User: The target is HicA, the toxin of a toxin-antitoxin system from Alphaproteobacteria, and the binder is a nanobody.

Target sequence: MDHRHRKVLHALFAHPVSGNINFTSVQHMLTELGADIDNRSGARIGVTLKGHTVVFHHAHKTLPVEEVLQVKKFLTDSGIDPADYPV

Starting design: QVQLVESGGGLVQAGGSLRLSCAASGSLSNLYEMGWYRQAPGKQRELVAVIWSSGGTIYADSVEGRSTISSDNAKNTVYLQLSSLKPEDTAVYYCNALLRGPGNPNPFEDYWGQGTQVTVSS

Folding the sequences together gives this model.
């Protein structure tokens, strides 16, 4: 995985939760992890990775804190550990 | 197998308020989220607000601070309270329900209401 996308992955797991993570950077990082992206009306993105599914809402340039928590859970459920992608 | 019925739209003066309601019926056991969207003539349908089954909410920038999405779980009804309305808020407002369908991986299934017109006069 690209070093820029490794930084995005680590930012999603930061404490405290970051409200300054760019939405399209998250989408590109998910694609590099092998996720399937489904564009849905109303600026929604359906994501499938390793048998898990989630929907994110492109409501802002940055990912809302509530959605950061959802992305973090989705990645964990999909078996993604930031420690496997050192920065 | 999900039906959504919107109500509460109408004509209102700028600065006014409206409460939109969306009653959901049918097979709702796999409900992931409900939300409000709007579409003005010649524009794409845009997000207004979403409420997740977990109770979390998201608002579009254009309505943040002027809207509240809430639910009455006993009635399977979602509300959108709009305040400080502007002419730019004029649109057809649509209710959406997003469910997890059967399968592996579980697909998402969208259900849409017929829409309710909101018209804000200056």
């Amino acid at each position: 995985m690209d070093h820029r996308h490794r930084k995005v992955l680590h930012a999603l797991f930061a404490h405290p939760v970051s409200g300054n993570i760019n939405f399209t950077s998250v989408q590109h990082m998910l694609t590099e992890l092998g996720a399937d992206i489904d564009n849905r009306s109303g600026a929604r993105i359906g994501v499938t990775l390793k048998g898990h599914t989630v929907v994110f809402h492109h409501a802002h340039k940055t990912l809302p804190v509530e959605e950061v928590l959802q992305v973090k859970k989705f990645l964990t459920d999909s078996g993604i550990d930031p420690a496997d992608y050192p920065v | 197998q999900v039906q959504l019925v919107e109500s509460g739209g109408g004509l209102v003066q700028a600065g006014g308020s409206l409460r939109l309601s969306c009653a959901a019926s049918g097979s709702l056991s796999n409900l992931y989220e409900m939300g409000w969207y709007r579409q003005a003539p010649g524009k794409q349908r845009e997000l207004v607000a979403v409420i997740w089954s977990s109770g979390g909410t998201i608002y579009a920038d254009s309505v943040e601070g002027r809207s509240t999405i809430s639910s009455d779980n006993a009635k399977n009804t979602v509300y959108l309270q709009l305040s400080s309305l502007k002419p730019e808020d004029t649109a057809v407002y649509y209710c959406n329900a997003l469910l997890r369908g059967p399968g592996n991986p579980n697909p998402f299934e969208d259900y849409w209401g017929q829409g309710t017109q909101v018209t804000v006069s200056s």

How does the design sit?

Advisor: All structures and outcomes here are computed, not measured. Numbering is sequential along each chain, with no antibody scheme.

The binder's CDR3 lies along the target strand carrying Thr53 to Val55, with its Asp110 forming salt bridges to target Arg40 and Arg44. Binder Glu33, Val50, Trp52 and Ile58 surround target His57, and Trp52 also reaches a target helix at Glu66, Glu67 and Gln70.

User: Is the first trial, R100G + D110G, predicted to improve on the start?

Advisor: No, it is a predicted step backward. In CDR3, Arg100 hydrogen-bonds to target Thr53, and Asp110 pairs with the two arginines. Neither glycine keeps a steady contact, so either loss could be responsible.

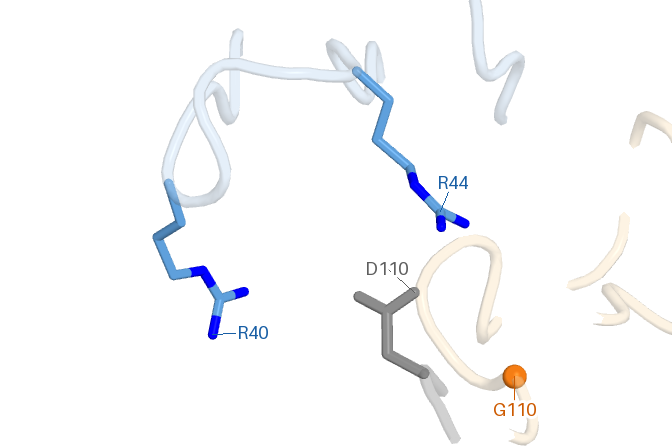
D110G near target Arg40 and Arg44, with the old side chain in gray, the new in orange and target residues in blue. Each close-up shows one of several predicted models, with close polar atoms joined by dashes; a bond that most other predictions lack is treated as absent in the text.

User: Would you expect P105Q + D110Q to bind less well?

Advisor: Yes, much weaker binding is expected. CDR3's Pro105 rests against target Thr48, Gly51 and Thr53, whereas glutamine lies against His52. Gln110 hydrogen-bonds to target Arg44 but, being neutral, cannot form a salt bridge.

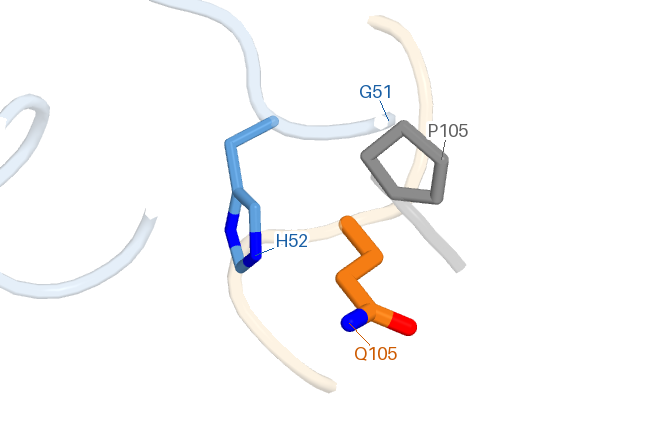
P105Q near target Gly51 and His52, with the old binder laid onto the new pose.

User: Does L98V + N106H help or harm?

Advisor: It harms predicted binding. The shorter valine loses Leu98's contact with target Val55, and His106 loses Asn106's backbone hydrogen bond to target Thr53. Both changes may loosen CDR3's hold on the strand.

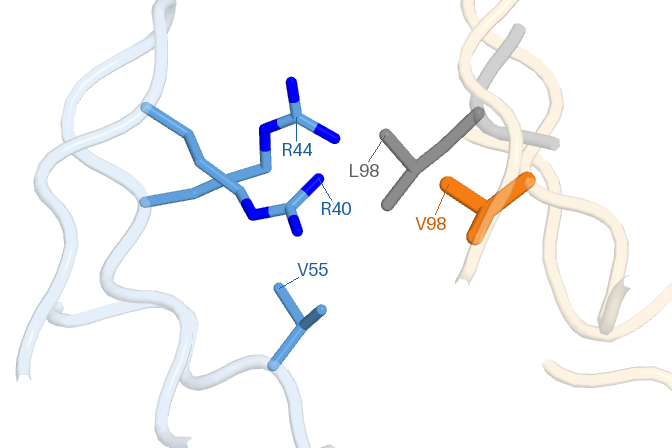
L98V near target Arg40, Arg44 and Val55.

User: Is W52Y + N104D an improvement?

Advisor: No, the prediction is worse. In CDR2, tyrosine keeps tryptophan's packing and adds hydrogen bonds to target His57 and Glu67. CDR3's Asn104 only grazes target Gly51, and aspartate has no steady contact. Framework Tyr37 and Leu47 lose some packing, but the cause of the decline is unclear.

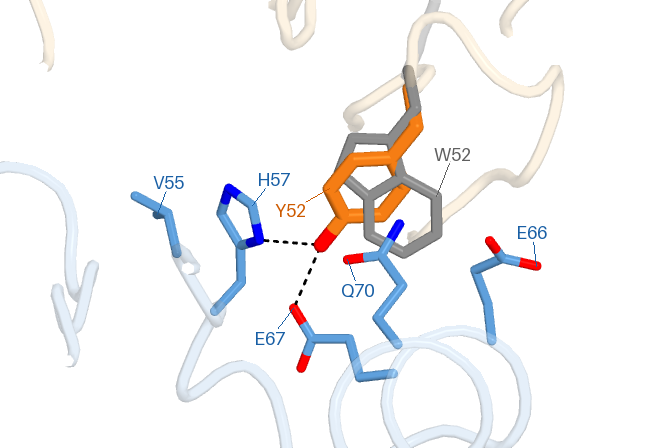
W52Y near target Val55, His57, Glu66, Glu67 and Gln70.

User: Should E33R weaken binding?

Advisor: Yes, the model expects a large drop. CDR1's Glu33 hydrogen-bonds to target His57, while the arginine variant has no reliable pose. A long, positive side chain plausibly fits badly so near target Arg44.

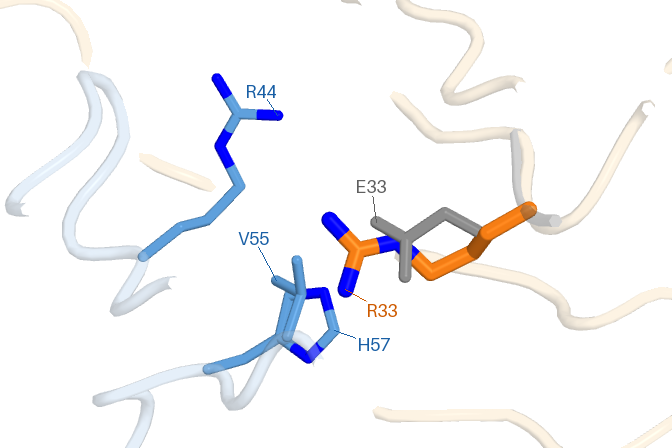
E33R near target Arg44, Val55 and His57, with the variant laid onto the earlier pose.

User: Tell me plainly what N106V + D110E does.

Advisor: It harms binding in the model. Glu110 preserves both salt bridges, but Val106 loses the backbone hydrogen bond to target Thr53. That points toward position 106, though the longer acid could also contribute.

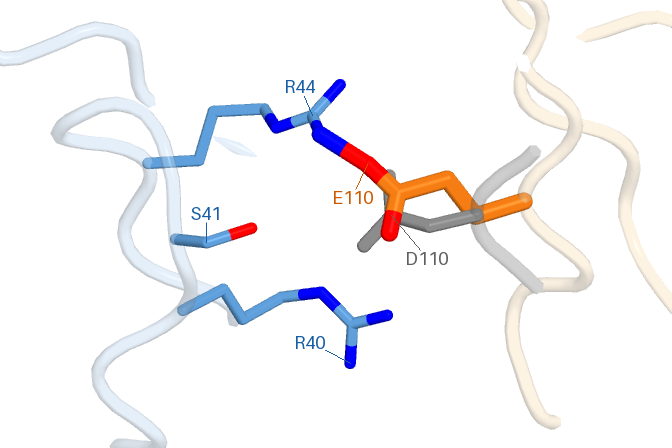
D110E near target Arg40, Ser41 and Arg44.

User: Does Y59V + F108L beat the best design so far?

Advisor: No, they are predicted to be roughly equal. CDR2 position 59 bonds to target His60 through its backbone, which valine preserves. In CDR3, leucine covers target Thr53, Val54 and Val55 as phenylalanine does, so an aromatic ring seems unnecessary.

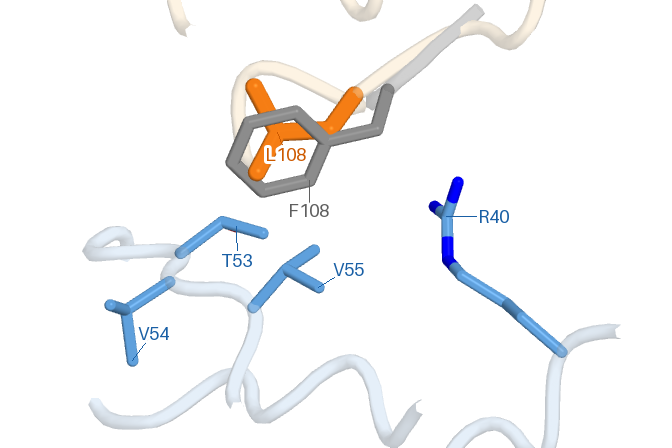
F108L near target Arg40, Thr53, Val54 and Val55.

User: Would W52Y + N106S bind less well?

Advisor: No, better binding is expected, and it becomes the best design so far. Tyr52 again adds hydrogen bonds to target His57 and Glu67, while Ser106 keeps the backbone bond to target Thr53. Binder Tyr32 also engages target Val55. Since W52Y fares worse alongside N104D, its partner mutation seems to matter.

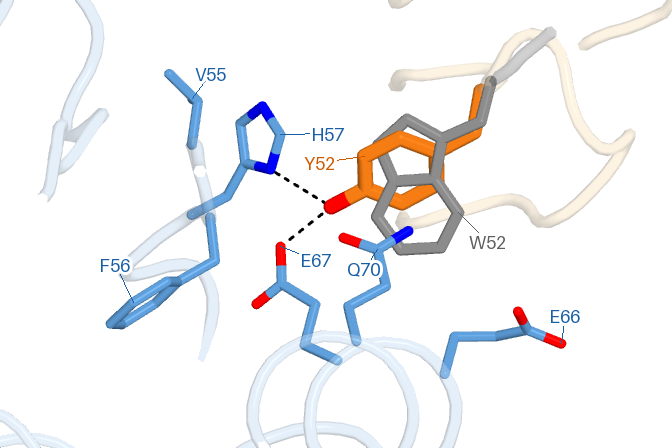
W52Y near target Val55, Phe56, His57, Glu66, Glu67 and Gln70.

User: Does E33F help or harm?

Advisor: It helps predicted binding and is carried forward. Phenylalanine trades glutamate's hydrogen bond to target His57 for packing against Val55 and His57. Framework Tyr37 and Leu47 now meet His57 as Tyr52 leaves it. A neutral ring appears to suit this partly nonpolar patch better than either charge tried.

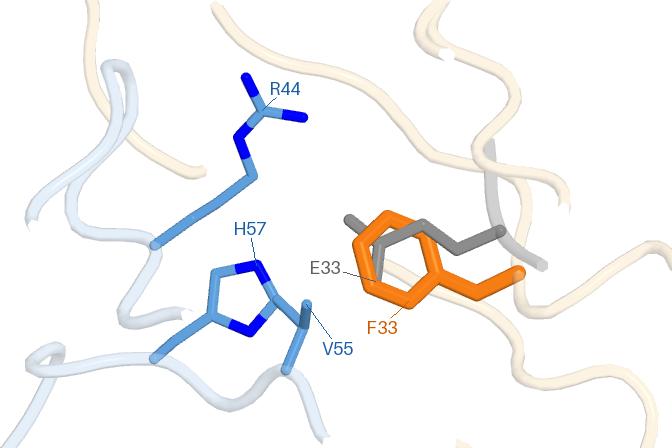
E33F near target Arg44, Val55 and His57.

User: Is T57P + G101V an improvement?

Advisor: Yes, a predicted improvement, and both mutations stay. CDR2 position 57 only brushes target Glu66 before and after, and CDR3 position 101 has no steady contact either way. The binder's hydrogen bond to Glu66 shifts from Ser54 to the Gly56 backbone. Loop stiffening might contribute, but the contacts explain little.

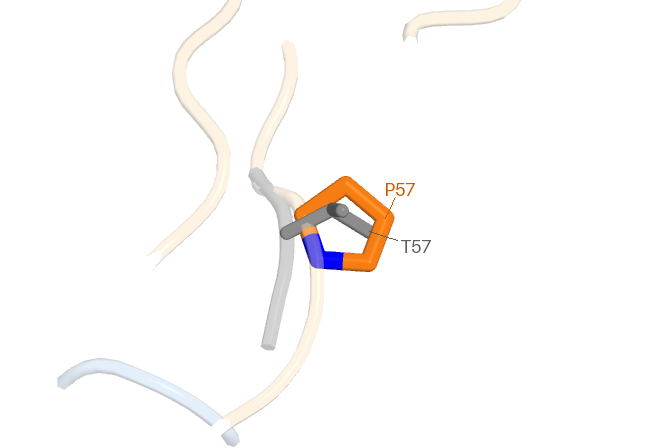
T57P, with no target residue close enough to draw.

User: Would you anticipate weaker binding from P105K + D110V?

Advisor: Yes, far weaker in the prediction. Lys105 hardly reaches target Gly51, where proline packs, and Val110 gives up the salt bridge to target Arg44. Both ends of this CDR3 stretch seem to lose their footing.

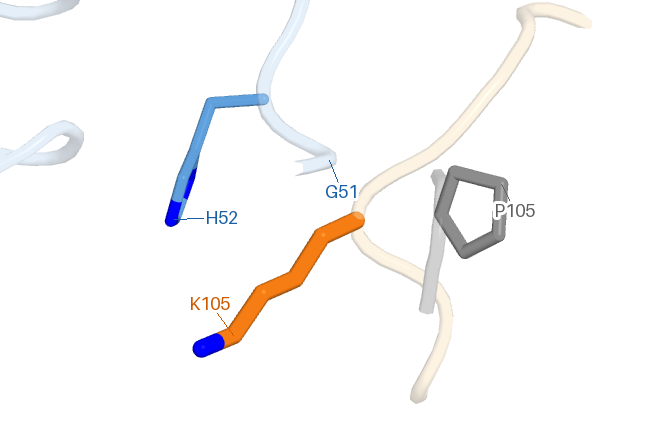
P105K near target Gly51 and His52.

User: Does S53A + P107R help or harm?

Advisor: It helps in the model, giving a new best design so far. Neither position, in CDR2 and CDR3 respectively, contacts the target steadily before or after. The effect may be indirect: framework Arg45 gains a backbone hydrogen bond with target Gly42, and Pro105 shifts from target Gly51 to His52.

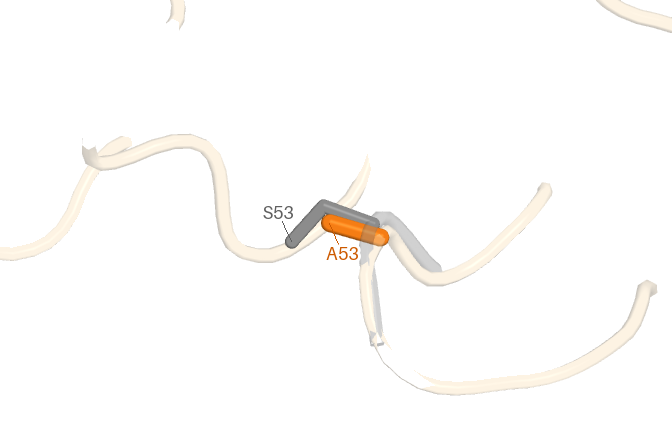
S53A, with no target residue close enough to draw.

User: Does I58Y + P105A improve on that?

Advisor: No, it is a large predicted step backward. CDR2's Ile58 packs against target His57, Pro64 and Glu67. Tyrosine keeps these and adds hydrogen bonds to the backbone of target His57 and Ala59, while Ala105 retains proline's contacts. However, the bonds from binder Arg45 to target Gly42 and binder Tyr52 to target Val55 disappear. Extra bulk or a looser loop may unsettle the fit.

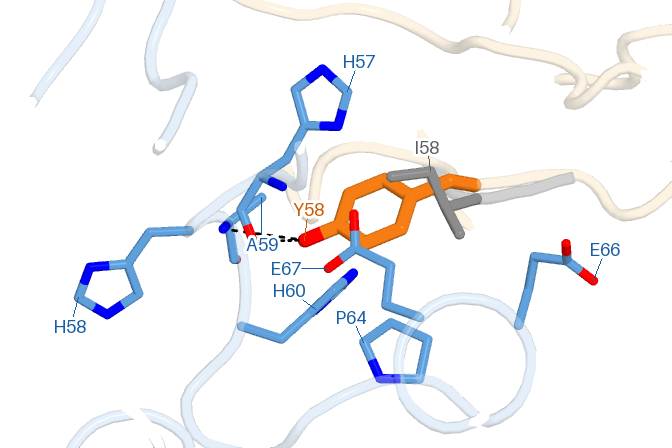
I58Y near target His57, Ala59, His60, Pro64 and Glu67.

User: Should S54L + R100H bind less well?

Advisor: No, comparable binding is expected, and the best design so far stands. CDR2's Ser54 hydrogen-bonds to target Gln70, and leucine does so through its backbone. Arg100 by now only skims target Thr53, so losing that contact with histidine probably costs little.

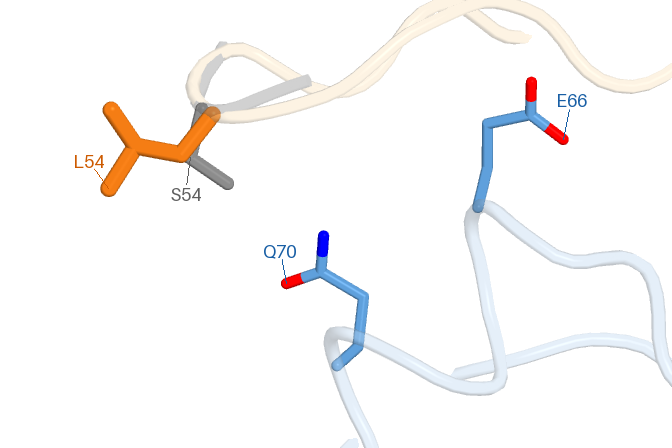
S54L near target Glu66 and Gln70.

User: Does S54A + L98R help or harm?

Advisor: It badly harms predicted binding. The model cannot place the variant confidently, so its contacts are unknown. Alanine removes Ser54's hydroxyl near target Gln70, but so does the apparently tolerated leucine. The likelier problem is arginine's charge where Leu98 meets target Val55, near Arg44.

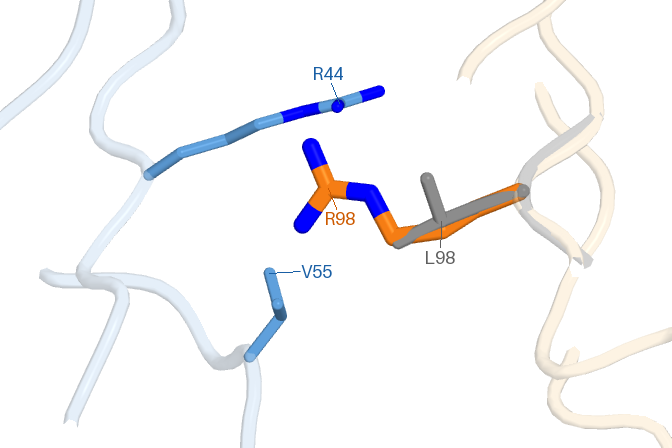
L98R near target Arg44 and Val55, with the variant laid onto the earlier pose.

User: Is Y52F an improvement?

Advisor: No, it is predicted to be about equal and is not kept. Phenylalanine loses the hydrogen bonds to target Glu67 and the Val55 backbone but still packs on Glu66, Glu67 and Gln70. The ring seems to matter more than the hydroxyl.

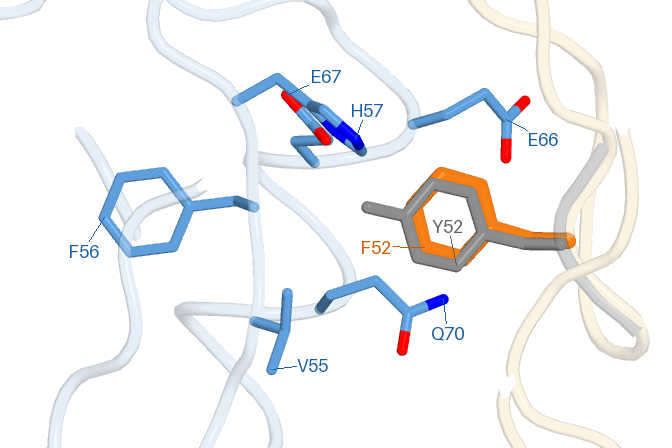
Y52F near target Val55, Phe56, His57, Glu66, Glu67 and Gln70.

User: Would I58P + D110M weaken binding?

Advisor: Yes, a severe loss is expected, with no dependable pose. Proline may distort the backbone where Ile58 meets target His57, Pro64 and Glu67, and methionine cannot replace the salt bridge to target Arg44. Either could be responsible.

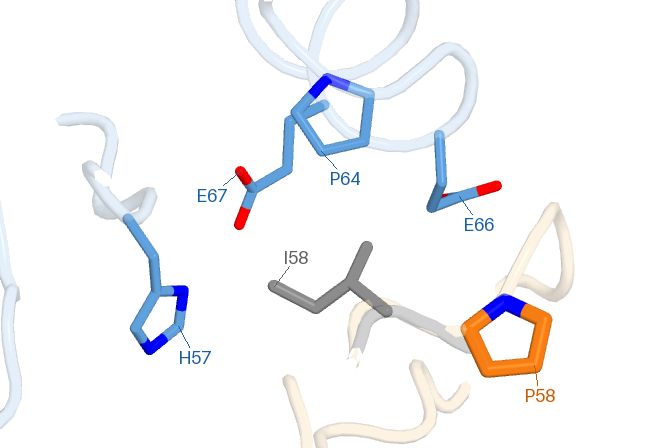
I58P near target His57, Pro64, Glu66 and Glu67, with the variant laid onto the earlier pose.

User: Does P57A help or harm?

Advisor: Neither, really, in the prediction, so proline stays. Alanine loses the faint touch on target Glu66, and binder Tyr52 and Ser54 lose hydrogen bonds to target Val55 and Gln70. Proline's rigidity thus seems inessential here.

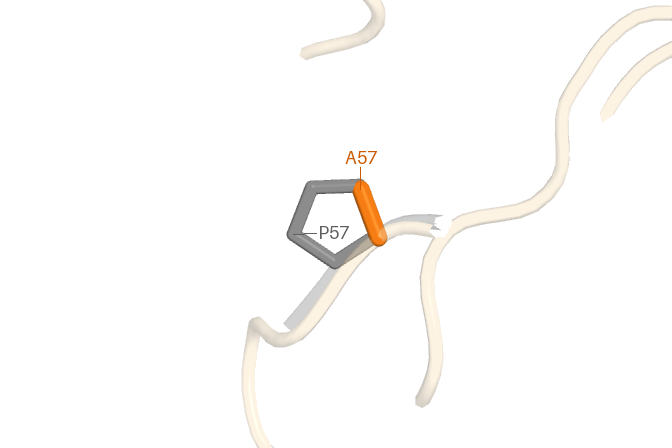
P57A, with no target residue close enough to draw.

User: Which design is best overall?

Advisor: The one carrying E33F + W52Y + S53A + T57P + G101V + N106S + P107R. It is predicted to bind far better than the start, with a confidently modelled interface.

Final design: QVQLVESGGGLVQAGGSLRLSCAASGSLSNLYFMGWYRQAPGKQRELVAVIYASGGPIYADSVEGRSTISSDNAKNTVYLQLSSLKPEDTAVYYCNALLRVPGNPSRFEDYWGQGTQVTVSS

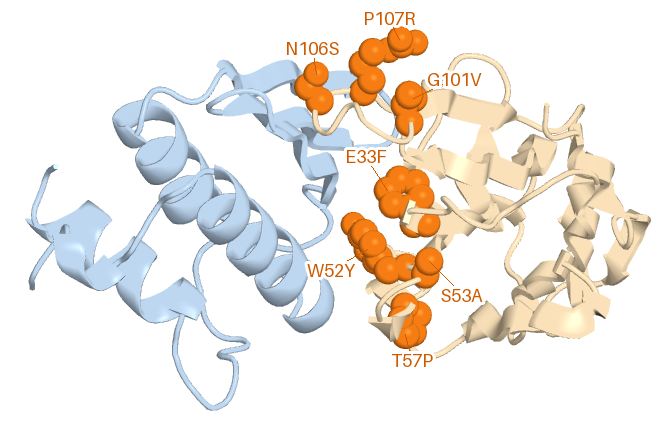
The final complex, with the target pale blue, the binder pale orange and side chains that differ from the start as orange spheres.

User: What does this target want from a binder?

Advisor: The predictions favor nonpolar cover for target Val55 and His57, supplied by binder Phe33, Ile58, Leu98 and phenylalanine or leucine at 108. Phe33 is the only gain traced to a single mutation. They also favor an aromatic ring at binder 52 against the target helix, and Asp110 opposite target Arg44. Along target Gly51 to Thr53, they favor Pro105 and a small polar residue such as Ser106, which preserve backbone hydrogen bonds. Binder positions 54, 57 and 59 look more tolerant.

They disfavor arginine at binder 33 and probably 98, histidine or valine at 106, removing the charge at 110, and replacing Ile58 or Pro105. Apart from position 33, these cautions come from paired mutations, so each position's share is uncertain.